The target is DNA phosphorothioation-associated protein 4 from Gammaproteobacteria, shown here as a sequence that may be a single domain of the protein. DNA phosphorothioation is a bacterial modification that puts sulfur in place of an oxygen in the DNA backbone. Structures and outcomes alike are computed, not measured: every effect on binding described below comes from a structure prediction model's own assessment of the interface. Whether any of these designs binds in reality is unknown.

Target sequence: MIDRVRKPEKFEGLLKQLKEEEKIFSSYKDILIFAACLAKSRQVREPFLKSSEPIPLHIFSGEFDMAVINAIAITEQNDYEIQFLSEENQERKIMIFEEYAAAGLQIIEDEVLSRGKSVLESFIELLADEEADKNLLGDISSLAY

Starting binder, a minibinder of 75 residues: DKKEKVEALDDMFDVAPTAILLGALLKAKDDDDDDDDDDWIDALRKRYKPAQKERDKFVKLVKKLVKAAKDDDDD

Predicted structure:
């Protein structure tokens, strides 16, 4: 029975930077949740072999956390059968989530770290690139300068 | 009906991913209890109230589907 969520060893530095140096997120769980949503919106998924220290599954117990994991899992199934959401499929749901999170971390590394601005400003611009409403970007940009 | 709800979830990732992404970021900040920043977080919260409704709708929809998968035995 699965009781942990893996994180890719490749991105250990990125995860540490976002949490400990930039303090954009306060936990690795929150980074993985955000990364998985980003990758799902971009329709990319990345398997990985080497993992770093895993996160206990119970840390993902919030309503939003579980909603993300389950939504990604069921929309990944071609037939949309809701029985996939049952607890007996928990291991498969977590594996799907982990792979989306890994893909999302690659997106963050490519788009946040490579922009030549502060990490916070790049993160805000990433959000703006995903939105249809330019008003949000204008308000955030005036605060970030 | 259930498939329509799953299709709606899929559309939320495609059509309104910003609401889900900002919802994840702001939820993480709200839970953190750190007061240290910032006019940018407060500005996001204030601007983002309509998108917070979309996040709550997303959570509610998924919870309904999970309950339905569990309750097929009961109903």
């Amino acid at each position: 029975m699965i009781d942990r969520v893996r994180k890719p060893e490749k991105f250990e530095g990125l995860l540490k930077q976002l949490k400990e140096e930039e303090k954009i997120f306060s936990s690795y769980k929150d980074i993985l949740i955000f990364a998985a949503c980003l990758a799902k919106s971009r329709q990319v998924r990345e398997p990985f072999l080497k993992s770093s220290e895993p996160i206990p599954l119970h840390i993902f117990s919030g309503e939003f956390d579980m909603a993300v994991i389950n939504a990604i899992a069921i929309t990944e199934q071609n037939d949309y059968e809701i029985q996939f959401l049952s607890e007996e499929n928990q291991e498969r749901k977590i594996m799907i989530f982990e792979e989306y999170a890994a893909a999302g971390l690659q997106i963050i590394e490519d788009e946040v770290l490579s922009r030549g601005k502060s990490v916070l400003e790049s993160f805000i611009e990433l959000l703006a690139d995903e939105e249809a409403d330019k008003n949000l970007l204008g308000d955030i940009s005036s605060l970030a300068y | 009906d259930k498939k329509e709800k799953v299709e709606a979830l899929d559309d939320m990732f495609d059509v309104a991913p910003t609401a889900i992404l900002l919802g994840a970021l702001l939820k993480a900040k709200d839970d953190d209890d750190d007061d240290d920043d910032d006019d940018w977080i407060d500005a996001l919260r204030k601007r983002y109230k309509p998108a917070q409704k979309e996040r709550d709708k997303f959570v509610k929809l998924v919870k309904k589907l999970v309950k339905a998968a569990k309750d097929d035995d009961d109903d």

The site on the target is largely a greasy surface built from several helices. One helix offers I33, F34, C37 and L38, a second F64, A67, V68 and A71, and a third L120, F123, I124 and L127. Loops add I24 and F25 at one edge and Y80, I82 and F84 at another. Charge sits around this surface, with K40 and K134 positive and E63, E130 and E131 negative. The binder is two helices joined by an acidic linker. In the starting design, helix 1 runs past all of these regions, with F13 against C37, K40 and A71, and L21 against F34, C37, L38 and E130. Helix 2 places F58 on F64, A67, V68 and A71, and W40 on L120 and I124.

Trial 1 combines D32→Y + K63→Y + A69→L. In the starting design D32 touches S26, K63 forms a salt bridge with E63, and A69 rests on I82. The predicted affinity stays level, so the starting design remains the running best. The binder shifts in its modelled pose. Y32 and Y63 find no lasting partner on the target, while L69 reaches I74 and Y80 as well as I82. The larger greasy contact at 69 may be offset by the lost salt bridge at 63, but the three substitutions cannot be separated.

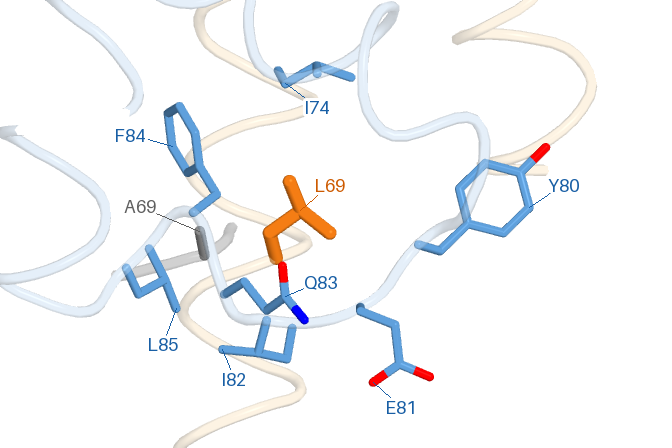
Binder substitution A69→L, drawn with target residues I74, Y80 and I82; the old side chain is gray, the new one orange and the target blue. These views use one predicted model apiece and draw its polar contacts as dashes; the discussion ignores those that don't recur across predictions.

Trial 2 makes D14→N + P17→A + D32→L on the starting design. There D14 hydrogen-bonds to the target's Q43, P17 lies against S41, and D32 touches S26. Predicted affinity rises by a large margin, and N14, A17 and L32 are all carried forward in a new running best. The pose shifts again. N14 now hydrogen-bonds to E130 and touches K134, A17 meets F34 and C37, and L32 has no settled contact. One likely contribution is the loss of a proline from within a helix, where alanine fits far more easily, though the trial does not show which substitution matters most.

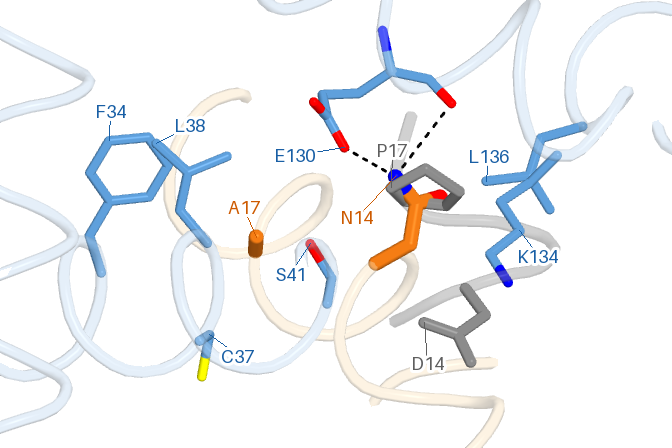
Binder substitutions D14→N and P17→A, with the old binder laid onto the new pose, near target residues F34, C37, S41, E130 and K134.

Trial 3 tests T18→K + I20→V + W40→L. In the running best T18 touches L127, I20 packs against I33, F34 and F64, and W40 covers L120 and I124. The modelled interaction is essentially unchanged, and the running best stands. K18 gains salt bridges with D129 and D133 and a hydrogen bond to the backbone of L127. V20 keeps F34 and F64 but gives up I33, and L40 moves to I140 and L143. The new charge pairs at 18 perhaps make up for greasy contact lost elsewhere.

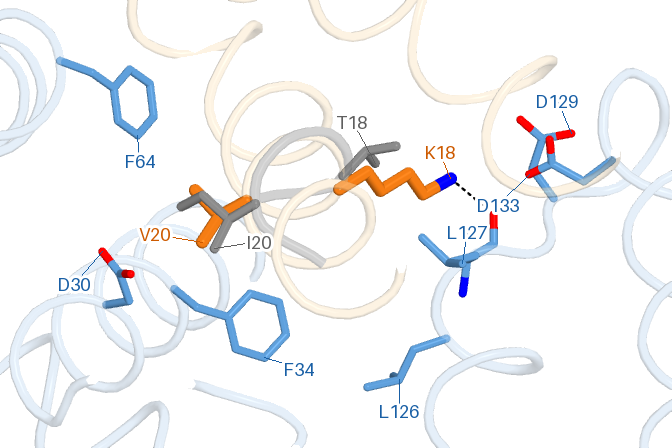
Binder substitutions T18→K and I20→V beside target residues F34, F64, L127, D129 and D133.

Trial 4 brings together A28→K + I41→V + F58→Y. A28 touches I24, I41 faces no target residue, and F58 sits on F64, A67, V68 and A71. Predicted affinity holds steady, and nothing is carried forward. K28 adds a hydrogen bond to the backbone of E22, but Y58 loses all four of the phenylalanine's contacts. Elsewhere D10 exchanges its salt bridge with K40 for a hydrogen bond to Y80. The contacts alone do not explain why so large a loss at 58 goes unpunished here.

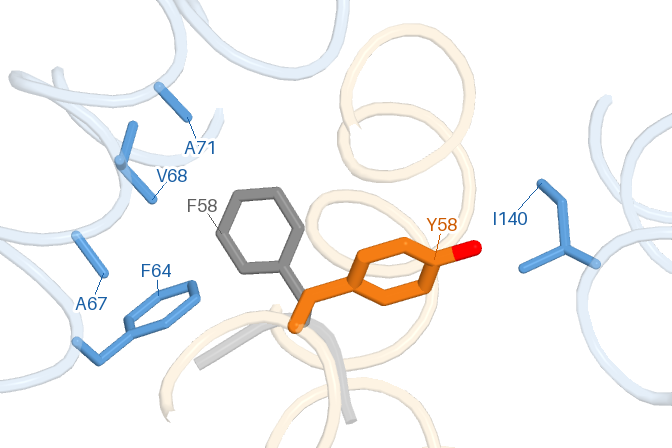
Binder substitution F58→Y facing target residues F64, A67, V68 and A71.

Trial 5 changes three greasy positions, L21→M + A24→L + F58→L. L21 packs on F34, F123 and L127, A24 on I24 and F25, and F58 on its usual four residues. The modelled interaction gets weaker, and the running best is kept. M21 holds its neighbors and adds L126, and L24 adds F123, yet L58 keeps only A67. The smaller, non-aromatic side chain at 58 probably leaves part of that surface uncovered, although the other two substitutions may share the blame.

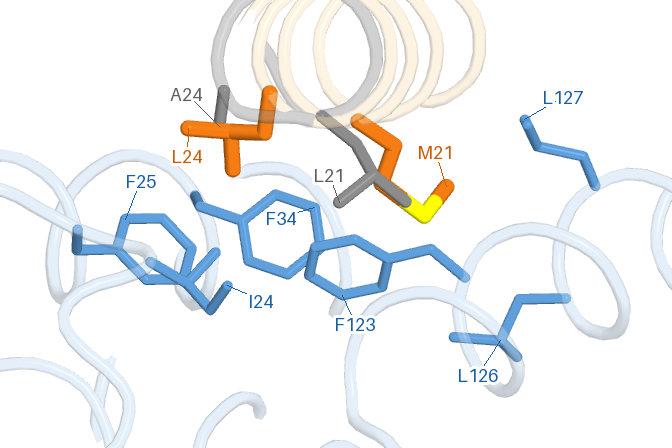
Binder substitutions L21→M and A24→L among target residues I24, F25, F34, F123 and L127.

Trial 6 applies V6→T + F13→L + I20→V. V6 touches I74, T75 and Y80; F13 reaches C37, K40, S41, A71, I72 and T75; I20 again meets I33, F34 and F64. Predicted affinity falls steeply, and the running best does not change. T6 retains only T75, L13 keeps A71 and I72 while picking up V68, and V20 is left with F64. Leucine is smaller than phenylalanine and cannot span the same set of residues, which may account for much of the drop, but V6→T also trades a greasy side chain for a polar one.

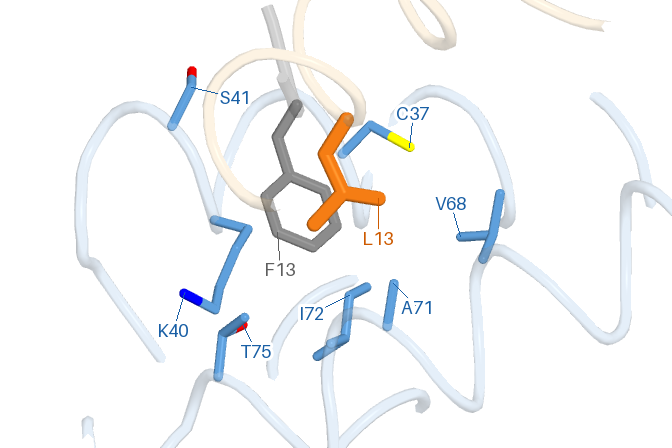
Binder substitution F13→L with target residues C37, K40, S41, A71, I72 and T75.

Trial 7 pairs T18→L + I20→V + L22→I. T18 and L22 both touch L127, and I20 packs on I33, F34 and F64. Here the predicted affinity rises plainly, and L18, V20 and I22 join the running best. L18 touches L127, E130, E131 and L136, four residues where threonine met one. V20 gives up I33, and I22 stays on L127. The wider greasy contact at 18 is the likeliest source of the gain, though the trial does not isolate it.

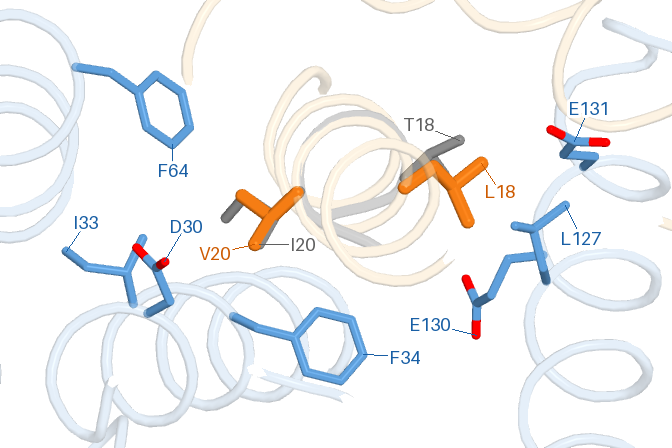
Binder substitutions T18→L and I20→V near target residues I33, F34, F64, L127, E130 and E131.

Trial 8 introduces V6→I + A19→F + A69→E. V6 meets I74, T75 and Y80, A19 has no lasting contact, and A69 rests on I82. Predicted affinity barely moves, and the running best stays in place. I6 keeps I74 and T75 but not Y80, F19 finds F64, and E69 touches nothing steadily. Valine and isoleucine are both greasy and similar in size, which may be why position 6 accepts the exchange.

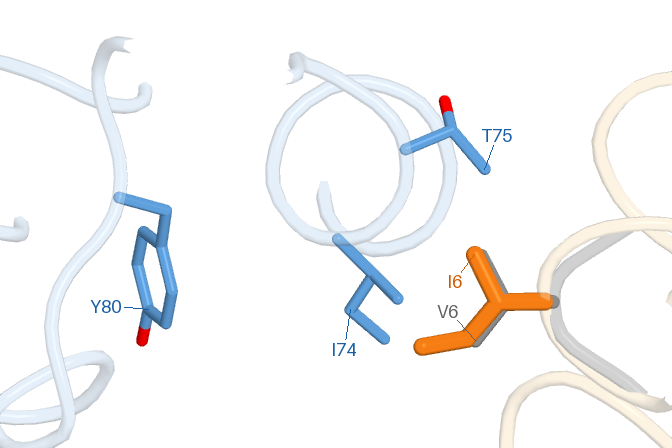
Binder substitution V6→I beside target residues I74, T75 and Y80.

Trial 9 puts A43→E + A69→E + D72→A into the running best. A43 makes only marginal contact with L143, A69 touches I82, and D72 has no steady partner. The modelled interaction neither strengthens nor weakens appreciably, so the design is not updated. E43 and A72 contact nothing, and E69 swaps I82 for F84. These positions probably lie too near the margin of the interface to count for much.

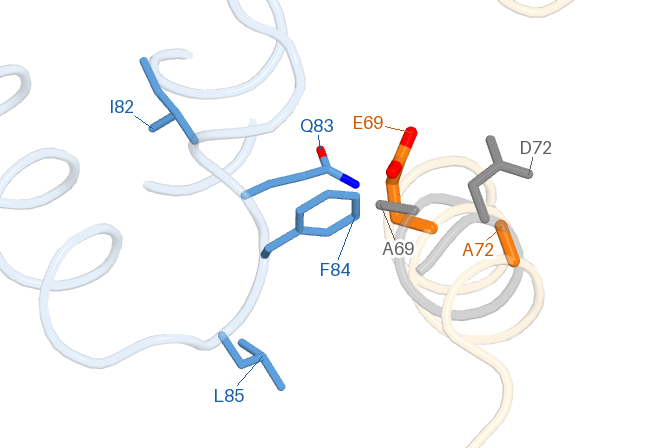
Binder substitutions A69→E and D72→A near target residues I82, Q83 and F84.

Trial 10 joins D30→E + D37→Y + A69→E. Neither D30 nor D37, the latter in the linker, contacts the target, while A69 touches I82. Predicted affinity is again much the same, and the running best is retained. Y37 gains L120, E30 remains without a partner, and E69 lies against E81 and F84. Glutamate beside the target's own E81 places like charges together, which may cancel any benefit from Y37.

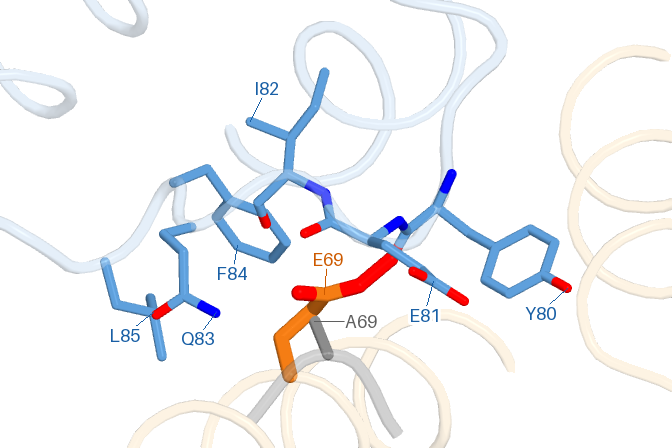
Binder substitution A69→E with target residues E81, I82 and F84.

Trial 11 makes L9→A + I22→L + W40→L. L9 packs on A71 and T75, I22 on L127, and W40 on L120 and I124. Predicted affinity falls, and the running best survives. A9 has only a faint contact with T75, L22 stays on L127, and L40 loses L120. V6 also lets go of I74, T75 and Y80. Shrinking two greasy side chains at once probably costs buried surface, but their shares cannot be told apart.

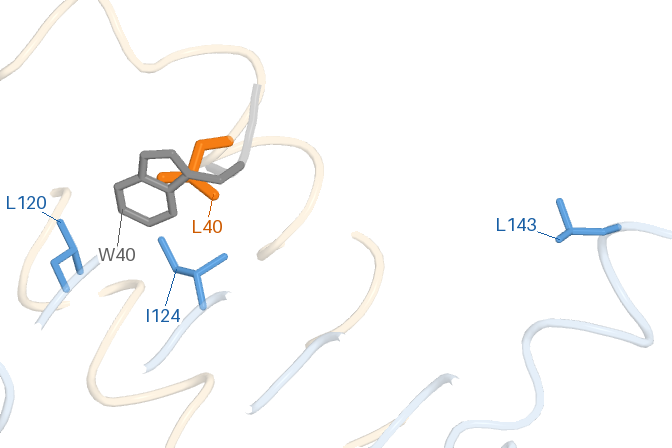
Binder substitution W40→L against target residues L120 and I124.

Trial 12 sets L9→H + N14→Q + A16→I. L9 covers A71 and T75, N14 touches K134, and A16 touches F64. The modelled interaction becomes weaker, and none of the three is adopted. H9 keeps T75 alone, Q14 hydrogen-bonds to E130 and meets L136, and I16 stays on F64. V6 once more loses its three partners. A polar histidine is likely a poor replacement for leucine beside A71, although Q14 and I16 could also contribute.

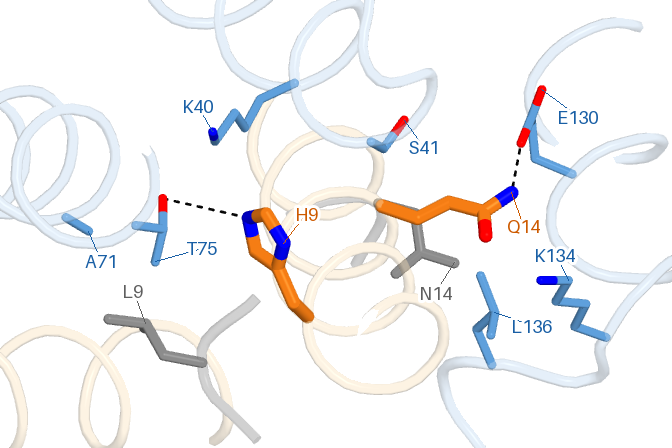
Binder substitutions L9→H and N14→Q, with target residues A71, T75, E130, K134 and L136.

Trial 13 tries Q52→K + R55→A + A69→L. Q52 makes no target contact, R55 lies against F64, and A69 against I82. Predicted affinity shows no real change, and the running best carries on. A55 still touches F64, K52 remains free of the target, and L69 moves to I74. Since R55 has no charge partner on the target, its loss plausibly costs little.

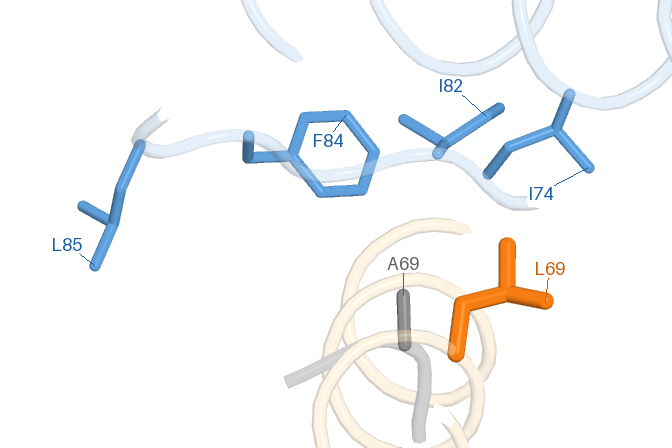
Binder substitution A69→L near target residues I74, I82 and F84.

Trial 14 combines E7→Q + R55→F + F58→Y. E7 only grazes Y80, R55 touches F64, and F58 spans F64, A67, V68 and A71. Predicted affinity drops heavily, and the running best is left as it was. F55 takes up F64 and V68, and Q7 settles on Y80, but Y58 loses all its contacts and D10 its salt bridge with K40. F55 may compete with position 58 for the same greasy patch, though this remains a guess.

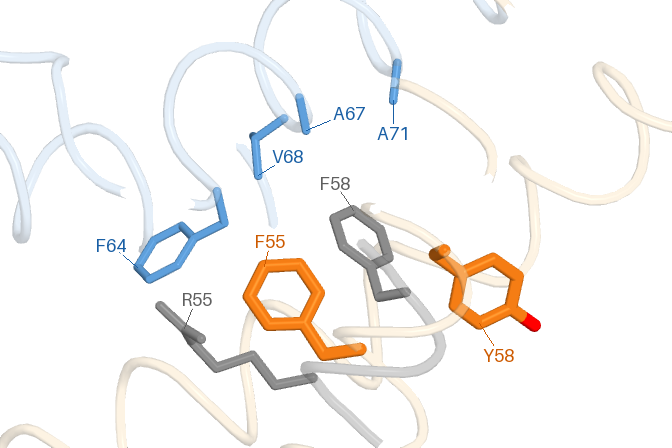
Binder substitutions R55→F and F58→Y over target residues F64, A67, V68 and A71.

Trial 15 tests L18→F + F58→Y + A69→S. L18 packs on L127, E130, E131 and L136, F58 on its four residues, and A69 on I82. The result is a weaker modelled interaction, and the running best holds. F18 keeps all but E131, S69 stays on I82, and Y58 again has no lasting contact. The polar hydroxyl that tyrosine brings to a greasy patch may be the main cost, but F18 is not cleared.

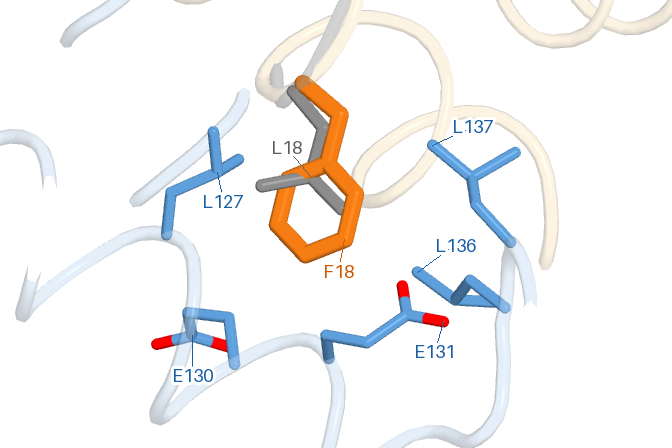
Binder substitution L18→F among target residues L127, E130, E131 and L136.

Trial 16 makes A17→G + I22→V + V62→I. A17 packs on F34, C37 and L38, I22 on L127, and V62 on A67 and A71. Predicted affinity declines, and the running best is unaltered. G17 has only slight contact with F34 and C37, V22 stays on L127, and I62 adds N70. Glycine has no side chain to pack and makes a helix more flexible, which probably outweighs the extra contact at 62.

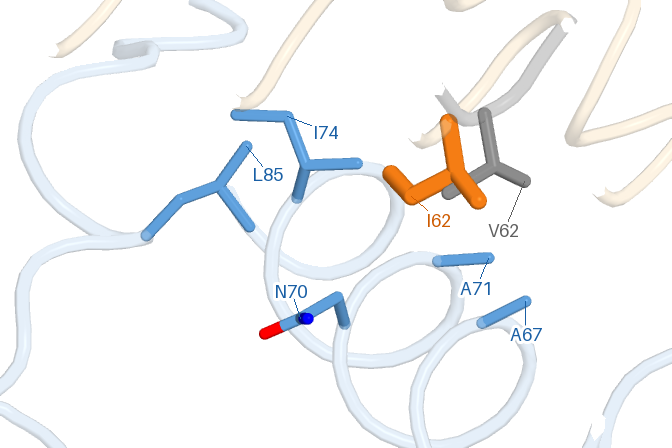
Binder substitution V62→I beside target residues A67, N70 and A71.

Trial 17 places F13→L + L18→R + W40→L together. F13 touches C37, K40, S41, A71, I72 and T75, L18 touches L127, E130, E131 and L136, and W40 touches L120 and I124. The modelled interaction weakens, and the running best is kept. L13 holds A71 and I72 and gains V68, R18 retains L127 and E131, and L40 retains I124. All three trade away greasy surface, a likely common cause that leaves no single one responsible.

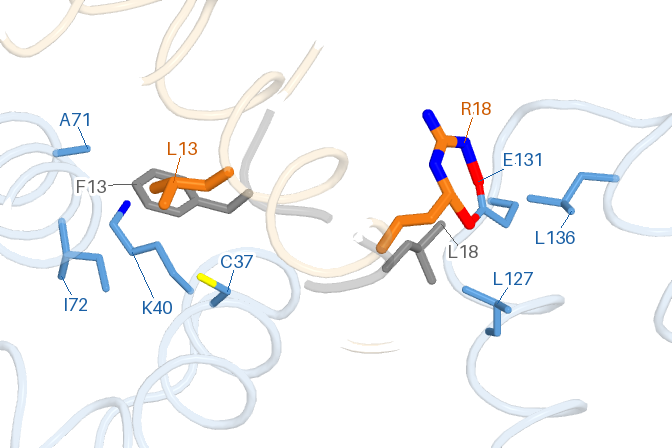
Binder substitutions F13→L and L18→R near target residues C37, K40, A71, L127, E131 and L136.

Trial 18 introduces E7→Q + F13→Y + A69→Y. E7 has a marginal contact with Y80, F13 sits on its six residues, and A69 on I82. Predicted affinity stays where it was, and the running best is not replaced. Y13 keeps every contact of the phenylalanine and adds hydrogen bonds to T75 and to the backbone of A71 and I72. Y69 reaches I74 and F84, and Q7 has no steady partner. An aromatic ring of similar size probably preserves the packing at 13, but the contacts do not explain why the added hydrogen bonds bring no gain.

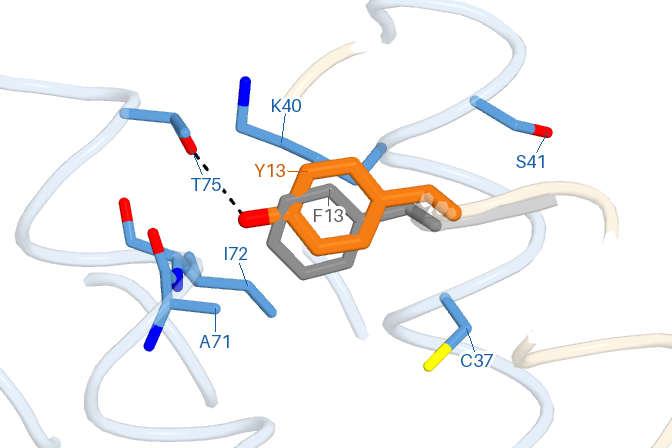
Binder substitution F13→Y with target residues C37, K40, S41, A71, I72 and T75.

The overall best is therefore the design from trial 7, which differs from the start by D14→N, P17→A, T18→L, I20→V, L22→I and D32→L. Its predicted affinity is far above that of the starting design.

Final binder: DKKEKVEALDDMFNVAALAVLIGALLKAKDDLDDDDDDDWIDALRKRYKPAQKERDKFVKLVKKLVKAAKDDDDD

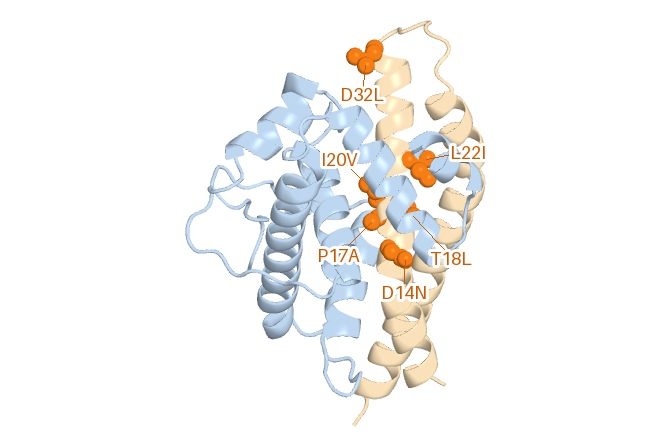
The whole final complex, with the target in pale blue, the binder in pale orange, and the side chains that differ from the start as orange spheres.

What this target wants, as far as the predictions go, is a binder whose two helices cover its greasy surface closely. On helix 1, position 13 favors a large aromatic side chain: tyrosine is tolerated, while both trials with leucine come out weaker. Position 9 appears to want leucine over A71 and T75, since alanine and histidine each appear in weaker designs. Position 6 accepts valine or isoleucine, and the one trial with threonine there fares badly. Position 17 suits a small, helix-friendly alanine better than glycine, and probably better than proline. Position 18 favors leucine, which bridges L127, E130, E131 and L136; phenylalanine and arginine there both accompany losses. Valine is enough at position 20, at least alongside L18.

On helix 2, phenylalanine at 58 is the safest choice for the patch formed by F64, A67, V68 and A71. Leucine and tyrosine both give up contact there, although one tyrosine trial holds level. Tryptophan at 40 looks useful over L120 and I124, with leucine level once and weaker twice, always in company. Position 69 is permissive, and neither larger nor charged side chains there bring a predicted gain.

Charge belongs at the rim, where the final model pairs the binder's D10 with K40, R47 with E131 and K63 with E63. The predictions give less reason to insist on these pairs, since the trial that removes K63 stays level. What they advise against is shrinking the greasy contacts or making them polar, above all several at once. Because every trial changes three positions together, each of these preferences remains an inference, not an isolated effect.